# A minibinder for the RNA polymerase omega subunit

The binder covers a helical face of its target, where nonpolar side chains lie among charged ones, and the edge of a strand near the C-terminus. The target is DNA-directed RNA polymerase subunit omega from Campylobacter jejuni subsp. doylei. All structures and binding effects described here are computed, not measured.

Target sequence: MDKRIEEVAAKALEKMGNDRYRLSLVVAKRAEQLANGATPLVDFDKNKNKLADIALYEIAENKITLEGLVETNR

Starting binder, 88 residues: SEQEVTVPIDPKMVKEFEKKAKEVDKEVEKIVKEIKEAGVKLDPKEEKYLKLYLFIMLILPFVIKKASKNLSKGELINIINKILDPNQ

Predicted structure:
Amino acid sequence: MDKRIEEVAAKALEKMGNDRYRLSLVVAKRAEQLANGATPLVDFDKNKNKLADIALYEIAENKITLEGLVETNR
Amino acid sequence: SEQEVTVPIDPKMVKEFEKKAKEVDKEVEKIVKEIKEAGVKLDPKEEKYLKLYLFIMLILPFVIKKASKNLSKGELINIINKILDPNQ
């Protein structure tokens, strides 16, 4: 039985240290990369799935490494 | 292989995010209440996970707008649509 996306999101949150802000930023950035042509790191078709859902799966499967948080205001 | 993600942080964005998150949390509570009133039974774990997923989906347009400093309005709408709606 496939995991429901809500359970995947919960696992992705755990991977982000239970920080909804961090999870939201990573999902947004990764989904943007997917929208701009990046290849999914999980076996999902970008034409059949929300890019935000693909990003959540990628995070939950340890395919995404957060390099760091960068301040834009110096 | 793994993908590295670098996320810009603006101190104003943290404060704005907290304000927006409070608004989104209220909207999530309304949606879940309507789901329950429609007869859907959710145990506490299911409800918690549903609230999280809805939160992420509702907060994303705000986060994308703030993180995408140089996109035009049209480009922003287009990328949000791609992110939140599957293609056919």
């Amino acid at each position: 039985m496939d995991k429901r996306i809500e359970e995947v999101a919960a696992k992705a949150l755990e991977k982000m240290g239970n920080d909804r802000y961090r999870l939201s930023l990573v999902v947004a950035k990764r989904a943007e990369q997917l929208a701009n042509g990046a290849t999914p790191l999980v076996d999902f078709d970008k034409n059949k799935n929300k890019l935000a859902d693909i990003a959540l799966y990628e995070i939950a499967e340890n395919k995404i490494t957060l390099e760091g948080l960068v301040e834009t205001n110096r | 292989s793994e993908q590295e993600v670098t996320v810009p942080i603006d101190p104003k964005m943290v404060k704005e995010f907290e304000k927006k998150a409070k608004e989104v949390d209220k909207e999530v509570e309304k949606i879940v209440k309507e789901i329950k009133e429609a007869g859907v039974k959710l145990d506490p774990k299911e409800e918690k996970y549903l609230k999280l997923y809805l939160f992420i989906m509702l907060i994303l347009p705000f986060v994308i707008k703030k993180a995408s400093k140089n996109l035009s309005k049209g480009e922003l709408i287009n990328i949000i649509n791609k992110i939140l709606d599957p293609n056919q």

Each design in this ranked series is compared with the reference, the best variant so far, beginning with the starting binder. Residues belong to the binder unless marked as the target's.

## Design 1: V63I and P86G

Which way does predicted affinity move with V63I and P86G?

Result: It stays about level, and neither replacement is kept.

In helix 2, I63 retains valine's contacts with target L25 and A28 but loses target S24. Glycine at 86 gives up proline's packing against target N49, a loss this combination appears to tolerate.

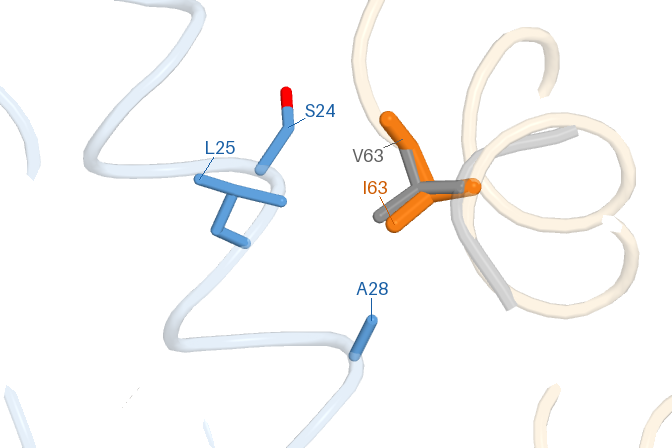
V63I beside target S24, L25 and A28, with the old side chain gray, the new one orange and target residues blue. The close-ups each come from a single predicted structure, whose polar contacts are dashed; some don't hold up in repeat predictions, and the text doesn't count them.

## Design 2: F17L, Y49M and P86Y

Is the binder expected to bind better with F17L, Y49M and P86Y?

Result: No, about the same. The reference stands.

Methionine at 49 covers target E6, E7 and A10 as tyrosine does, suggesting that the ring is dispensable. In helix 1, L17 keeps target Y21 but loses target S24, while Y86 finds no lasting partner.

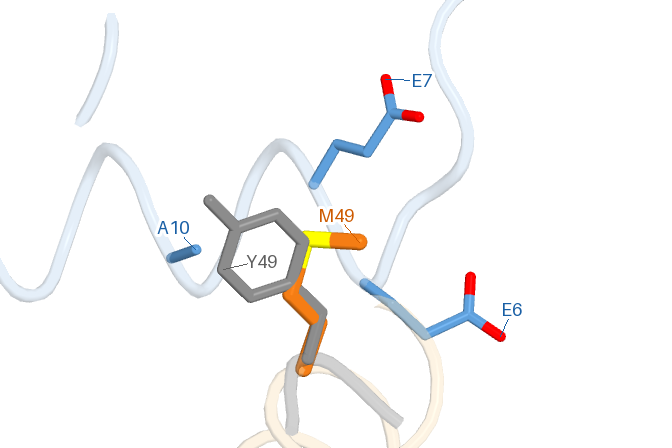
Y49M with target E6, E7 and A10.

## Design 3: D10L and L60V

Are D10L and L60V likely to reinforce the modelled interaction?

Result: No, they likely leave it as is. Neither is retained.

The shorter V60 only grazes target V27 and A28, against which leucine rests. Loop position 10 stays at the fringe of the interface.

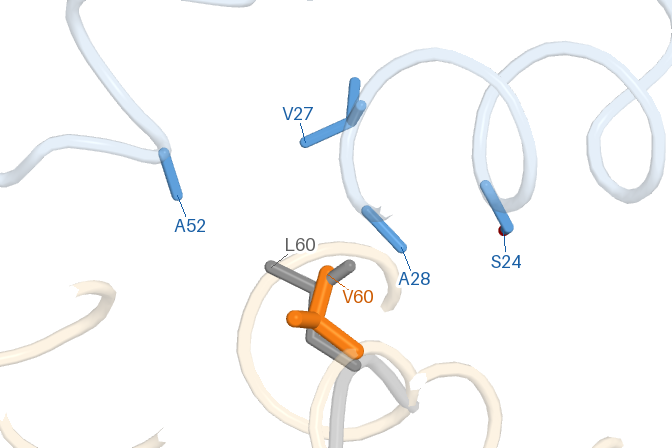
L60V with target S24, V27, A28 and A52.

## Design 4: I9S, Y49D and K66Q

Where do I9S, Y49D and K66Q take the computed affinity?

Result: Slightly upward. This becomes the reference.

In strand 1, S9 loses isoleucine's backbone hydrogen bonds to target V70 and T72, and most of its contact with target L69. D49 reaches only target E6, and Q66 brushes target Y21. These changes, mostly losses, do not explain the gain.

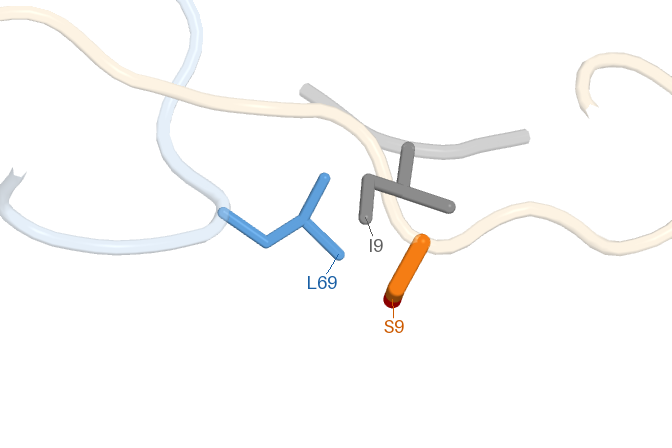
I9S near target L69, with the old binder laid onto the new pose.

## Design 5: V14K and I56L

Is predicted binding better with V14K and I56L?

Result: Yes, slightly better. Both are carried forward.

Like isoleucine, the binder's L56 meets target L23 and S24, but it also reaches target L56. Leucine's branching may suit this largely nonpolar patch better. K14 takes over valine's contact with target Y21, and neither replacement can be credited alone.

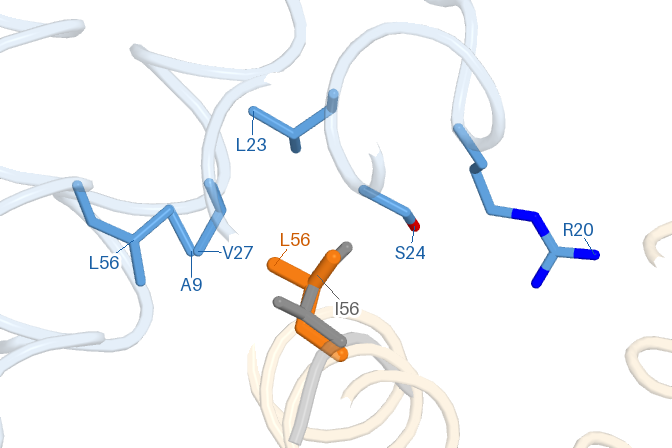
Binder I56L among target A9, R20, L23, S24, V27 and L56.

## Design 6: E2V and S68F

Are E2V and S68F expected to reinforce the interaction?

Result: No, it is likely much as before. Design 5 remains the reference.

Serine at 68 hardly reaches target E32, whereas phenylalanine lies against target A28, K29 and E32. Losses may offset this: V63 leaves target A28, I79 leaves target E32, and position 2 loosens from target K63.

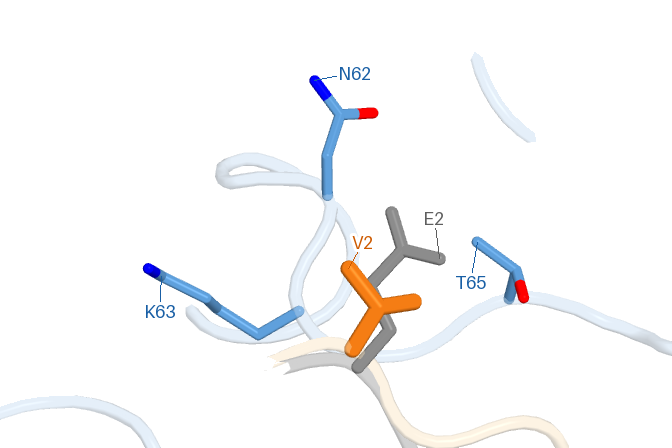
E2V with target N62, K63 and T65.

## Design 7: E4K, D10S and S68F

In which direction does predicted affinity move with E4K, D10S and S68F?

Result: It roughly stays put, and the reference is unchanged.

K4 removes a like-charge pairing with target E67 while staying in contact. S10, like aspartate, only skims the target, and F68 settles against target E32 alone. V63 and I79 lose the same contacts as in design 6, perhaps cancelling any benefit.

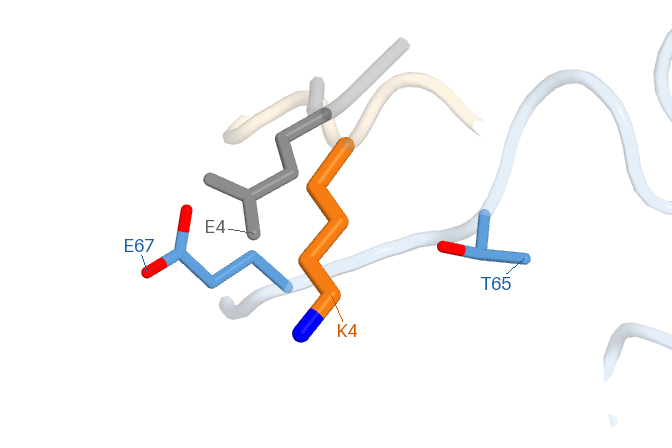
E4K with target T65 and E67.

## Design 8: S68F, K69P and L71K

Does the modelled binder bind better with S68F, K69P and L71K?

Result: Yes, slightly better. All three enter the reference.

K71 forms a salt bridge with target E32, where leucine has no stable contact. F68 spans target A28, K29 and E32. P69 stays off the target but may stiffen the loop. Since the earlier designs with S68F show no predicted gain, its companions here plausibly contribute.

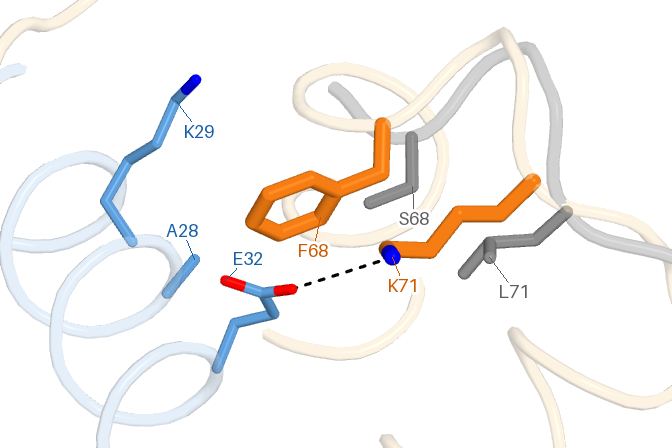
S68F and L71K with target A28, K29 and E32.

## Design 9: Q3M, D49V and M57N

Is the computed interaction reinforced by Q3M, D49V and M57N?

Result: No, it is likely undermined. Design 8 stays the reference.

M3 gains target V26 but loses glutamine's contacts with target R30 and Q33 and its backbone bond to target K63. V49 adds target A10, and N57 hydrogen-bonds to target K50, which methionine only brushes. Looser strand pairing may outweigh these additions.

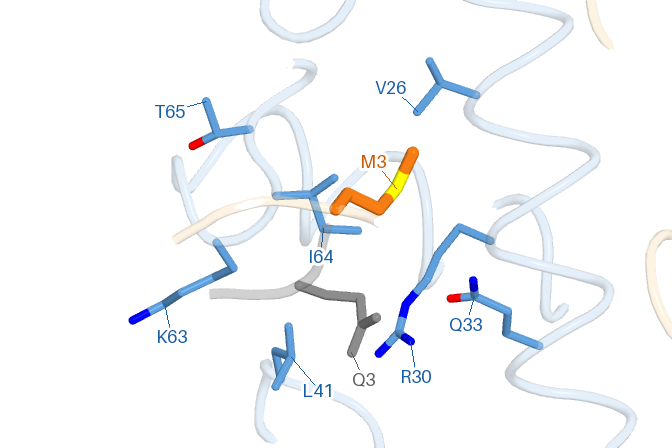
Q3M with target V26, R30, Q33, K63 and their neighbours.

## Design 10: E4S and V5S

Which way do E4S and V5S shift the expected affinity?

Result: Neither way appreciably. They are set aside.

S4 gives up both the repulsion and the packing with target E67. S5 loses valine's contacts with target V26, K29 and I64, along with backbone bonds to target T65 and E67. The contacts do not explain why so much loss costs so little.

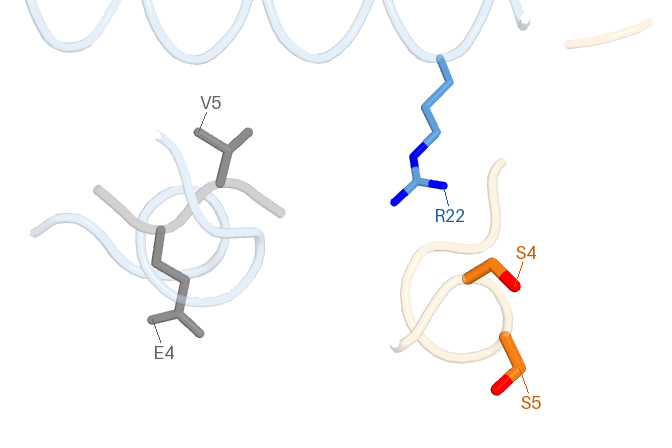
V5S and E4S near target R22, with the old binder superimposed on the new pose.

## Design 11: S9Q, Y53V and I83F

Is binding predicted to improve with S9Q, Y53V and I83F?

Result: No, it is predicted to be far worse. None is kept.

V53 cannot make tyrosine's hydrogen bonds to target K50 and D53, and it no longer reaches target L56. In helix 3, the bulkier F83 shifts toward target A28 and E32, losing a backbone bond to target L51. Q9 trades a backbone bond to target V70 for a hydrogen bond to target G68. Any of the three could contribute to the drop.

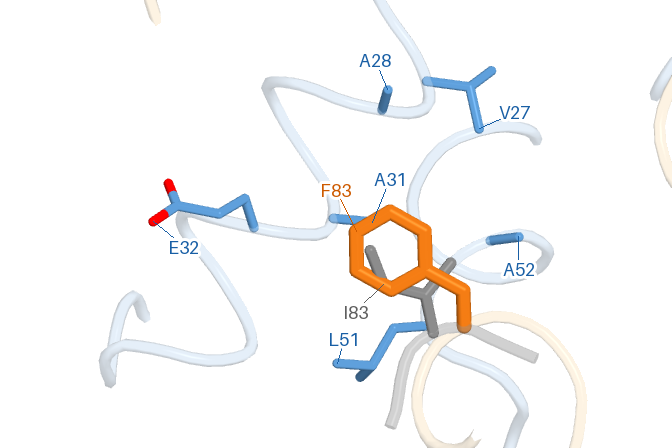
I83F with target V27, A28, A31, E32, L51 and A52.

## Design 12: L52W and K82W

Are L52W and K82W likely to strengthen the modelled interaction?

Result: No, they likely weaken it. The reference holds.

W52 exchanges target A10 for target L23 and hydrogen-bonds to the backbone of target A9. W82 keeps target A35 and adds target L51. Meanwhile, T6 loses target V70 and V7 loses target V26, so fitting the large rings may disturb the strand.

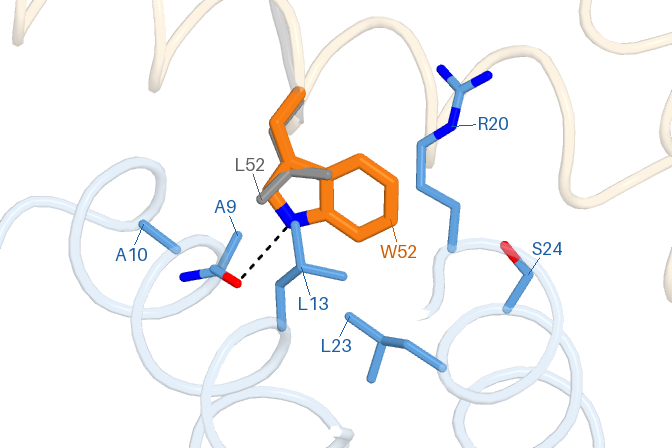
L52W among target A9, A10, L13, R20, L23 and S24.

## Design 13: E4K and D10S

Where does predicted affinity go with E4K and D10S?

Result: Upward. This becomes the reference.

K4 puts a positive charge in place of a negative one beside target E67. S10 swaps aspartate's hydrogen bond to target T72 for packing there, and bonds to the backbone of target R74. Either could help. Design 7 differs from this one only in lacking K69P and L71K, which suggests that the surrounding sequence matters.

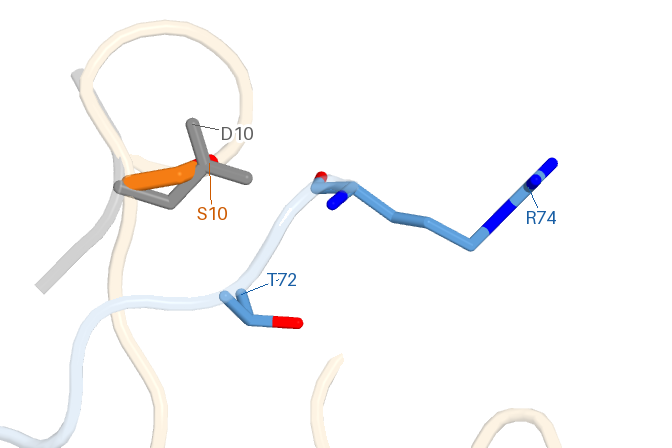
D10S with target T72 and R74.

## Design 14: P8F and L60N

Do P8F and L60N give better computed binding?

Result: No, worse. Both are dropped.

F8 rests against target V70, which proline only grazes, while N60 largely loses target V27 and A28. Valine loses the same packing in design 3 without an evident penalty, so the cost may lie in asparagine's polarity beside a nonpolar patch, or in P8F.

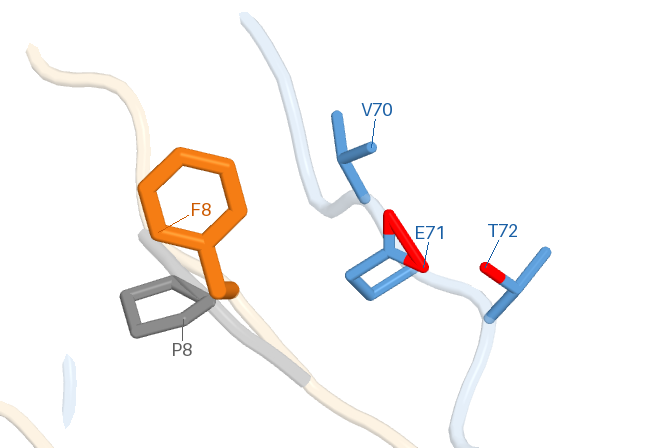
P8F with target V70, E71 and T72.

## Design 15: V63Y and I83E

Is the interaction expected to be reinforced by V63Y and I83E?

Result: No, it is likely undermined. Neither is adopted.

Y63 keeps target L25 but loses target S24. E83 leaves target A31 and A52 for target K50 and L51, and the backbone bond to target A52 disappears. A charged side chain probably suits those two alanines poorly, though Y63 may share the blame.

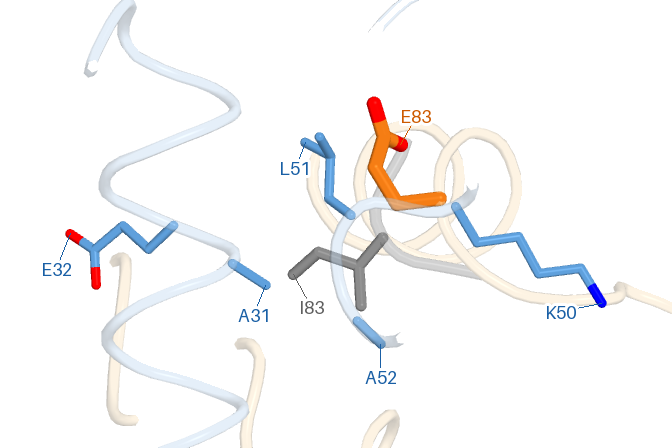
I83E with target A31, E32, K50, L51 and A52.

## The final design

Design 13 ranks highest, with far better predicted binding than the starting binder. It carries E4K, I9S, D10S, V14K, Y49D, I56L, K66Q, S68F, K69P and L71K.

Final sequence: SEQKVTVPSSPKMKKEFEKKAKEVDKEVEKIVKEIKEAGVKLDPKEEKDLKLYLFLMLILPFVIKQAFPNKSKGELINIINKILDPNQ

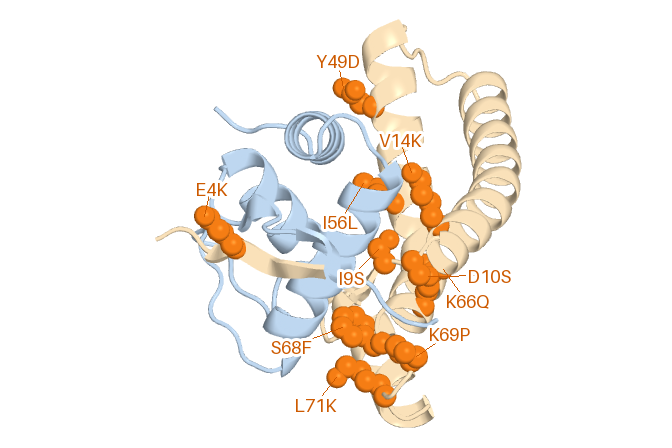
The final complex, with the target pale blue, the binder pale orange and side chains that differ from the start as orange spheres.

## What this target wants

Because the replacements come in groups, preferences at single positions are inferences.

Along the target's strand, the predictions favor backbone pairing through binder positions 3, 5, 7 and 9, with glutamine at 3, lysine at 4 beside target E67, and small polar serines at 9 and 10. V5 and V7 add nonpolar packing, although serine at 5 is tolerated.

On the target's helices, they favor medium-sized nonpolar side chains at 52, 56, 60, 63 and 83, with Y53 hydrogen-bonding to target K50 and D53. F68 covers target A28, K29 and E32 as part of a loop with P69 and K71. Opposite charges pair D25 with target R20 and K71 with target E32.

The predictions argue against combinations that put tryptophans at 52 and 82, shorten Y53, make position 60 polar, or replace I83 with an aromatic or acidic residue.